Substitutions in a minibinder against a NIPSNAP protein

The target is a bacterial NIPSNAP domain-containing protein, or possibly one domain of it, and the binder is a helical design of 85 residues. Every structure and outcome here reflects a computed view of the interface, not a laboratory measurement.

Target sequence: MSLVVKLEDDLGERGEWVMLHAIVPGNGDSAFPLLSGIDPFGKTVFNHLQMAVFLSEWDRVKDRARDESQMEAWQKVKAMAEHCRGDRDLYLRFVGN

Starting design: SRLERLLRRFSDEHIEAVRRAVDAFRERHDLLDPTAFARFAVFFRRTMAALRAGGLPGLPPPSDKRFNDLATELFAERARRRAAQ

The binder sits on the target mainly through helices 3 and 4. On helix 3, T35 and A38 meet target P33, A38 also meets target L34, F37 rests against target L49 and Q50, and R45 hydrogen-bonds to the backbone of target G37. On helix 4, K65 and R66 face the target's acidic stretch from E8 to D10, while N68, D69 and T72 form hydrogen bonds among target Q50, N47 and Y91.

Each mutant is made from, and compared with, the best design so far, called the reference. Initially this is the starting design.

Problem. Is predicted binding preserved, improved or reduced following K65P and R66K?

Solution. Greatly reduced. In the reference, binder K65 forms a salt bridge with target E8 and hydrogen-bonds to the backbone of target D9 and D10, while binder R66 pairs with target D10. The mutant cannot be placed reliably. Proline lacks lysine's charge and reach, which makes it a plausible cause, though the substitutions are not tested separately.

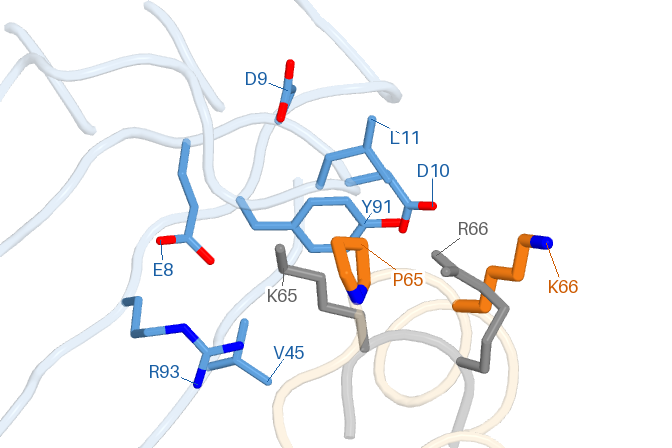
K65P and R66K laid onto the reference pose near target E8, D10 and Y91, with old side chains gray, new ones orange and target residues blue. Each close-up shows one of several predicted models, with close polar atoms joined by dashes; some don't hold up in repeat predictions, and the text doesn't count them.

Problem. Could you say whether A53G with K65P tends to improve or spoil modelled binding?

Solution. It tends to spoil it badly. Binder A53, on helix 3, has no stable target contact to lose, and the mutant's position is uncertain. Suspicion again falls on the proline, although glycine could also loosen helix 3.

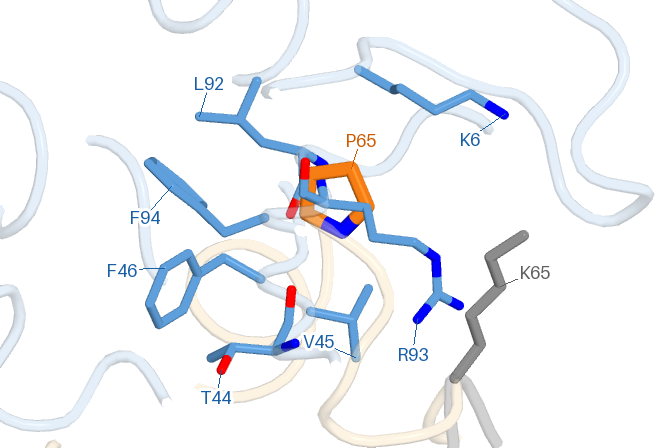
K65P laid onto the reference pose, with target V45, F46 and R93.

Problem. True or false: relative to the reference, F37I with E73F is expected to favor binding.

Solution. False; it is expected to disfavor binding. The ring of binder F37 lies against target L49 and Q50, whereas isoleucine only grazes L49, and binder A38 loses target P33. On helix 4, F73 meets target L49 as the glutamate does. A shorter, branched side chain at 37 may cover this patch less well.

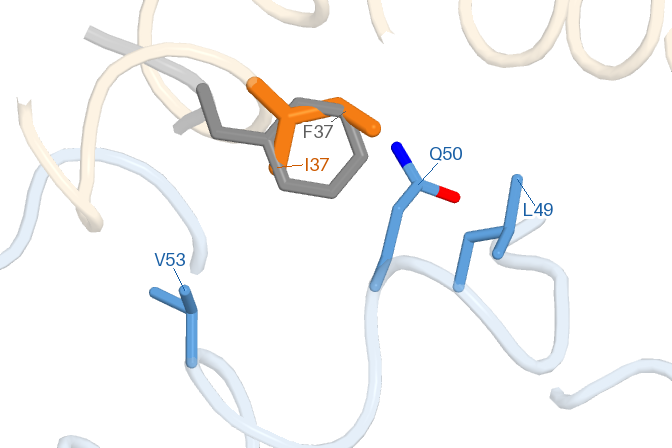
F37I beside target L49, Q50 and V53.

Problem. True or false: A38S with K65G would cost the binder some of its predicted binding.

Solution. True, much of it is lost. No dependable pose emerges. Serine puts a hydroxyl where binder A38 faces nonpolar target P33 and L34, and glycine removes the lysine side chain that reaches the acidic stretch. Either could be responsible.

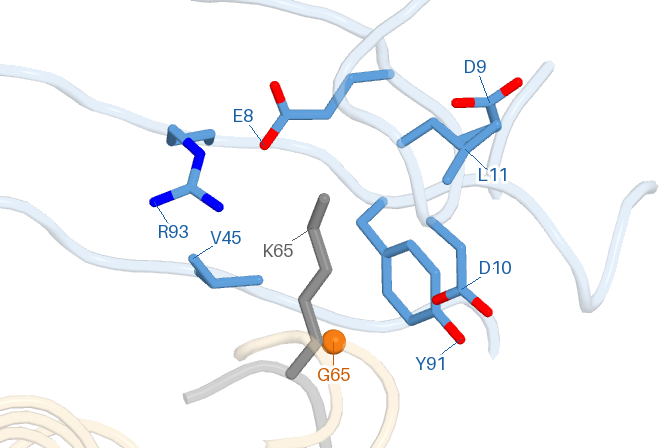
K65G near target E8, D9, D10 and Y91.

Problem. Is the mutant carrying R66K and A76L predicted to bind less well than the reference?

Solution. No, it is predicted to bind far better. Binder K66 keeps the salt bridge to target D10 but gives up arginine's hydrogen bond to target Y91. Farther along helix 4, L76 reaches target L49, where alanine makes no lasting contact, and binder V42 now meets target G37. Added hydrophobic packing is a reasonable explanation, though neither substitution is isolated. Both are carried forward in the new reference.

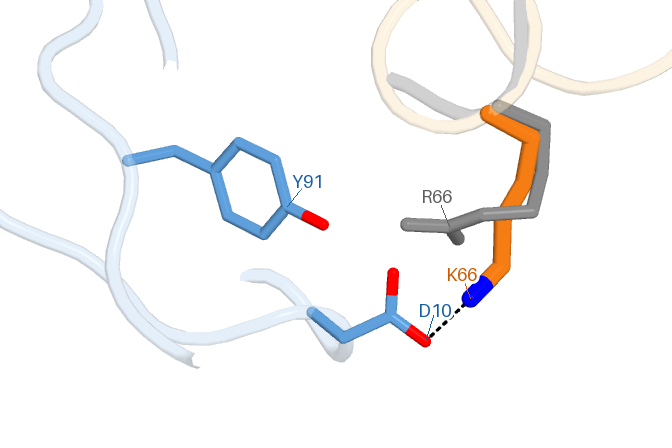
R66K beside target D10 and Y91.

Problem. Following R2E and K65P, is computed binding preserved, improved or reduced?

Solution. Sharply reduced. On helix 1, E2 removes a positive charge near target R88 but finds no steady partner. Binder P65 still touches target D10 and Y91, without lysine's salt bridge or hydrogen bonds. Nearby, binder D64 loses target V45 and R93, and binder N68 loses its hydrogen bond to target Q50. This suggests that proline unsettles the start of helix 4.

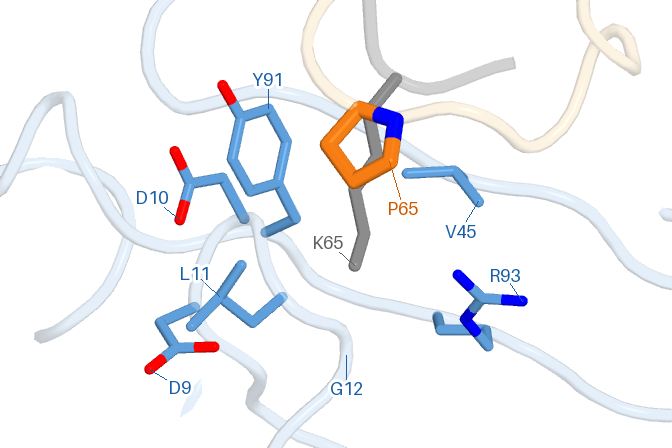
K65P near target D9, D10, Y91 and R93.

Problem. Please tell me whether A38R with E73V tends to improve or spoil predicted binding.

Solution. It tends to spoil it severely. The mutant has no trustworthy placement. Arginine is probably too long and polar for the spot that binder A38 occupies against target P33 and L34. Valine, a poor helix former, may also be a liability where binder E73 meets target L49.

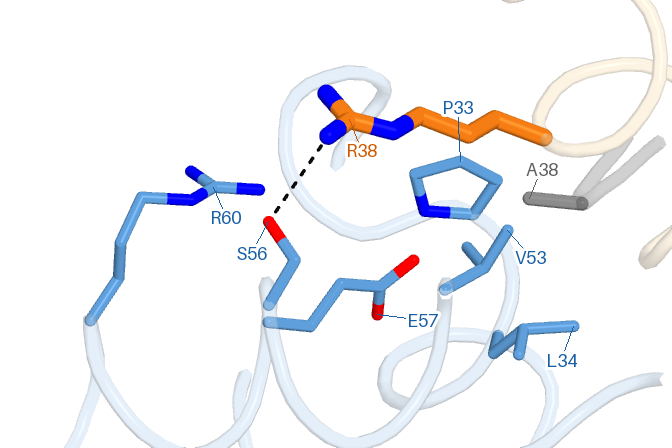
A38R with target P33, L34, V53 and E57.

Problem. True or false: F37L with L76A would favor modelled binding relative to the reference.

Solution. False; it would strongly disfavor it. Binder F37 and L76 both lean on target L49, from different helices, and both become smaller. Poorer coverage of that leucine is a likely reason, but the pose is too uncertain to confirm it.

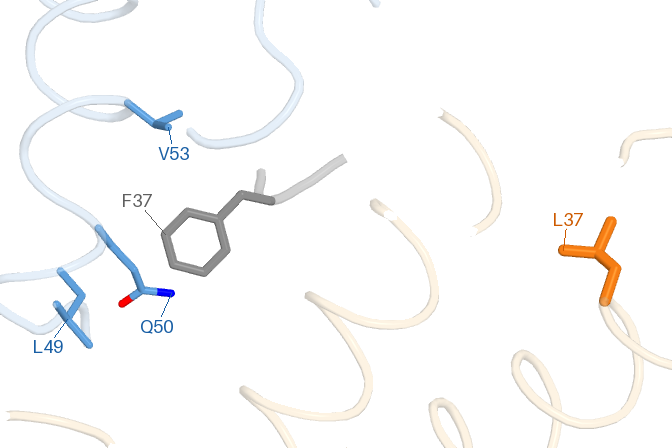
F37L laid onto the reference pose beside target L49, Q50 and V53.

Problem. True or false: A41R with K66R is expected to cost the binder some binding.

Solution. True, a large loss is expected. Binder A41, on helix 3, lightly brushes target L34 and Q50, and binder K66 pairs with target D10. The mutant finds no convincing pose. Since the starting design accommodates arginine at 66, crowding at 41 seems the likelier cause.

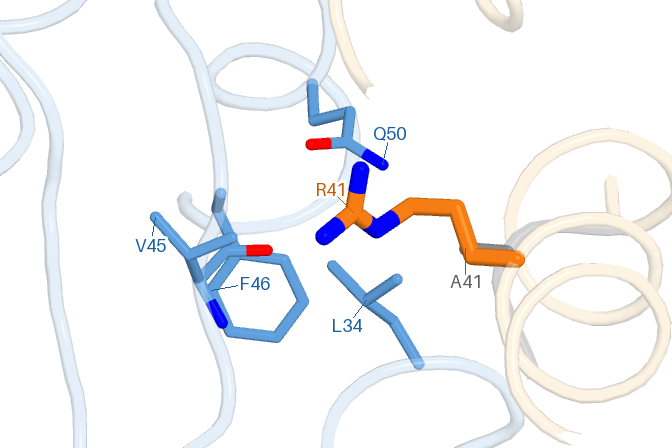
A41R laid onto the reference pose near target L34, F46 and Q50.

Problem. In the prediction, does the mutant with E73Q and L76A bind less well than the reference?

Solution. Yes, far less well. Binder E73 and L76 both contact target L49, and the mutant's contacts cannot be read reliably. Glutamine preserves glutamate's size, whereas alanine loses most of leucine's hydrophobic surface. That points toward position 76, without excluding a role for the charge at 73.

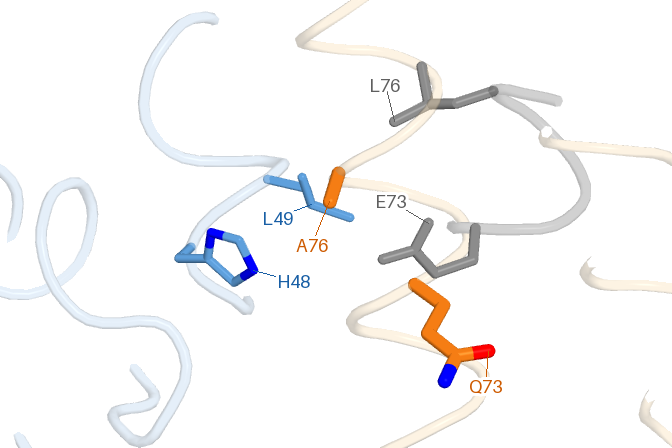
E73Q and L76A laid onto the reference pose near target H48 and L49.

Problem. Is expected binding preserved, improved or reduced following F37I and R39I?

Solution. Much reduced. Isoleucine at 37 again only skims target L49, while I39, also on helix 3, keeps arginine's contact with target P33. Binder T35 and A38 both leave that proline, A38 gains target V53, and binder E73 leaves target L49. Helix 3 appears to settle into a less favorable position.

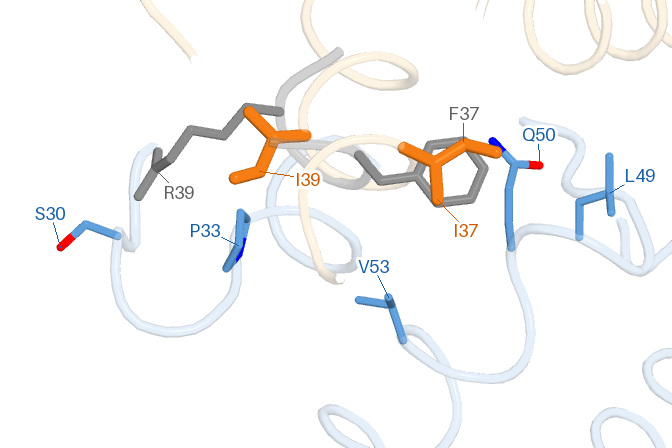
F37I and R39I with target P33, L49, Q50 and V53.

Problem. Could you tell me whether R2E with A24E tends to improve or spoil computed binding?

Solution. It seems to do neither. Binder E2 turns a like-charge encounter with target R88 into a salt bridge, and position 24, on helix 2, has no persistent target contact either way. The new bridge may be worth little because water competes for both charges. The reference is unchanged.

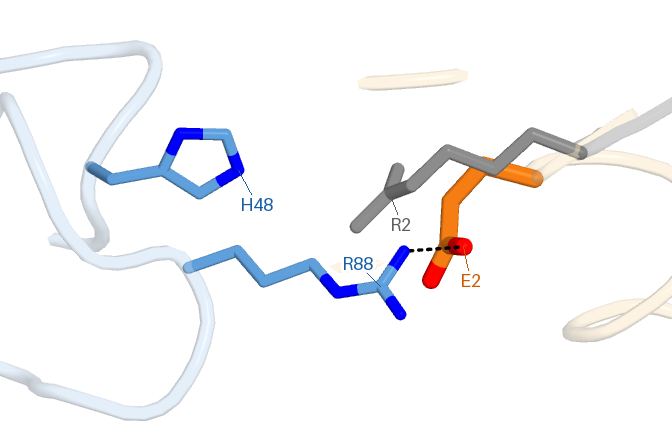
R2E near target H48 and R88.

Problem. True or false: compared with the reference, A38L with K66H would favor predicted binding.

Solution. False; it would disfavor it heavily. Binder L38 meets target L34 and V53 but lets go of P33, while binder T35 and E73 lose their packing on target P33 and L49, respectively. Binder H66 offers target D10 a hydrogen bond in place of a salt bridge. Extra bulk at 38 and a mostly neutral side chain at 66 could both contribute.

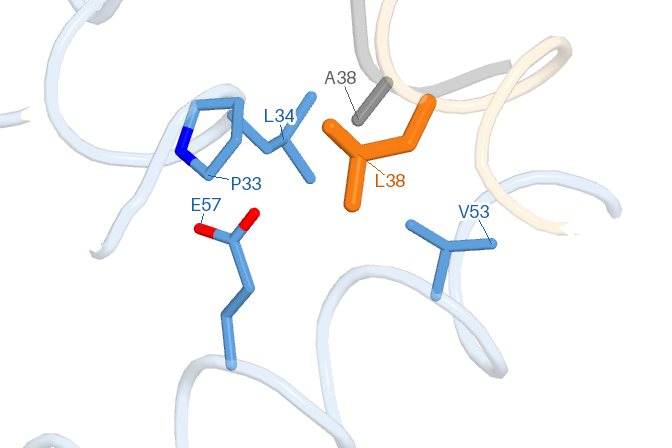
A38L with target P33, L34, V53 and E57.

Problem. True or false: A38I with D64W would cost some modelled binding.

Solution. True, and the loss is large. In the loop before helix 4, binder D64 touches target V45 and forms a salt bridge with target R93; tryptophan holds neither. Binder I38 retains target P33 and L34 and adds V53, but binder T35, R39 and V42 lose their packing. Despite some new contacts around the start of helix 4, the larger residue at 38 may be propping helix 3 away.

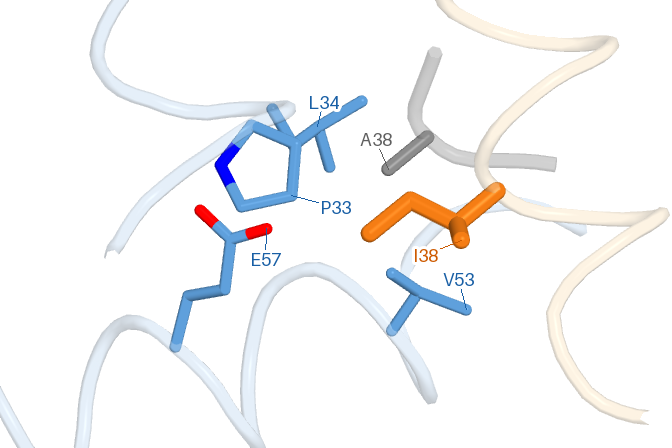
A38I with target P33, L34, V53 and E57.

Problem. Is the mutant with F37R and K65I expected to bind less well than the reference?

Solution. Yes, much less well. Its placement is unresolved, but both substitutions look mismatched. One brings a charge to the ring's place beside target L49, and the other offers a hydrocarbon side chain to the target's acidic stretch.

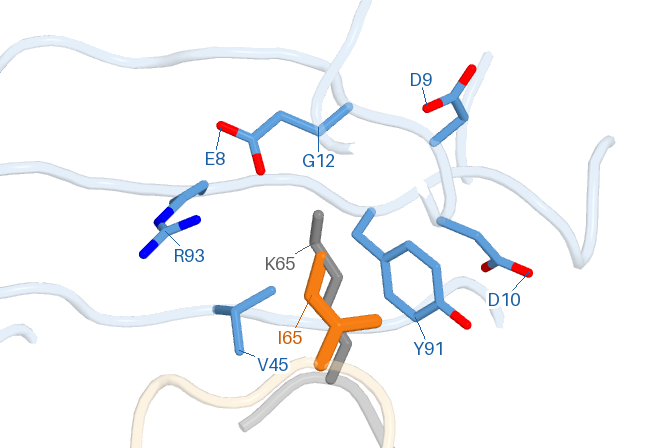
K65I near target E8, D9, D10 and Y91.

Problem. After K65G and L76V, is predicted binding preserved, improved or reduced?

Solution. Reduced by a wide margin, with no reliable pose. Glycine cannot reproduce the side-chain contacts of binder K65, and valine has less reach toward target L49 than binder L76. Both also favor helices less than the residues they replace, so helix 4 itself may suffer.

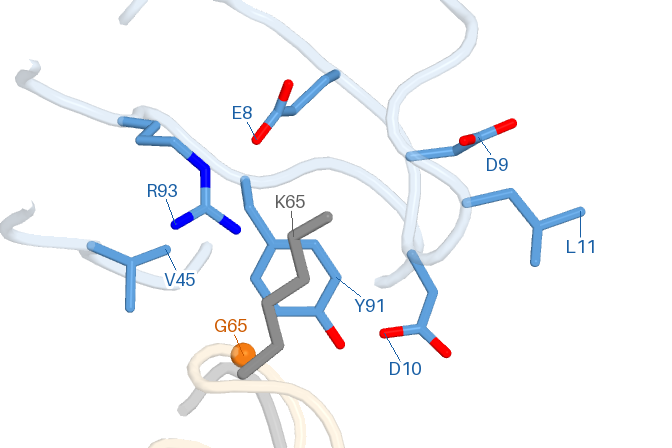
K65G with target E8, D10, Y91 and R93.

Problem. Please let me know whether R26E with K66R tends to improve or spoil modelled binding.

Solution. It tends to improve it. Binder R66 keeps the salt bridge to target D10, and position 26, on helix 2, has no regular target contact before or after. Binder T72 shifts its packing from target Q50 to L49, while binder L76 loses its contact with that leucine. These contacts do not readily explain the gain. Both substitutions pass into the new reference.

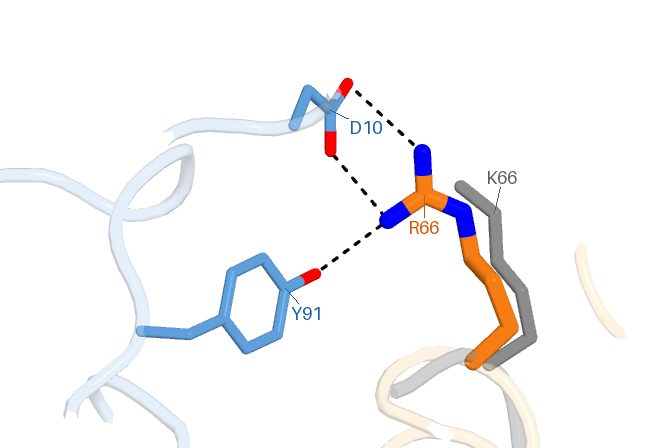
K66R beside target D10 and Y91.

Problem. True or false: relative to the reference, R2E with S63E would favor computed binding.

Solution. False; it would be about the same. Binder E2 again pairs with target R88. In the loop, E63 keeps serine's contact with target K43 but loses the backbone hydrogen bond to target R93, and binder K65 loses its hydrogen bond to the backbone of target D10. The changes may cancel or may all be minor. Neither substitution is kept.

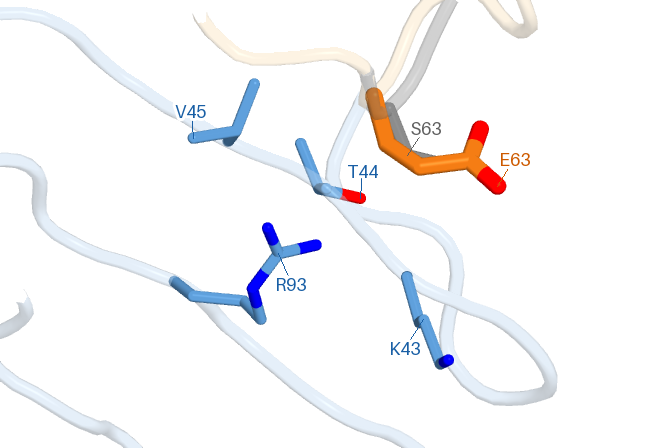
S63E near target K43, T44, V45 and R93.

The best design overall is: SRLERLLRRFSDEHIEAVRRAVDAFEERHDLLDPTAFARFAVFFRRTMAALRAGGLPGLPPPSDKRFNDLATELFLERARRRAAQ

It differs from the start by R26E and A76L, position 66 having returned to arginine. It is predicted to bind far better than the start, and its interface is modelled with confidence.

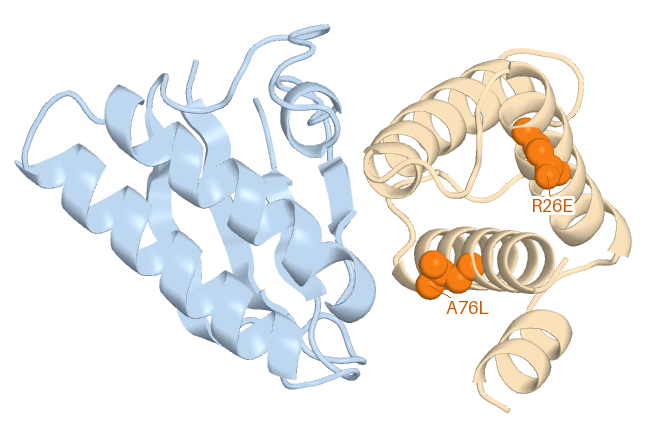
The whole final complex, with the target pale blue, the binder pale orange and the side chains from R26E and A76L as orange spheres.

Because the substitutions come in pairs, advice on single positions is an inference. On binder helix 3, the predictions favor an aromatic ring at 37 against target L49 and Q50, and alanines at 38 and 41, close to target L34. On helix 4, they favor lysine at 65 and arginine or lysine at 66, facing target D10. Leucine at 76 accompanies the largest gain, although its contact with target L49 does not persist in the best design. Binder N68, D69 and T72 supply hydrogen bonds to target Q50, N47 and Y91, but are never varied.

The predictions show no clear reward for pairing a charge with target R88. They disfavor mutants that put proline, glycine or isoleucine at binder position 65, replace the ring at 37, enlarge 38 or 41, put tryptophan at 64, or shorten the leucine at 76.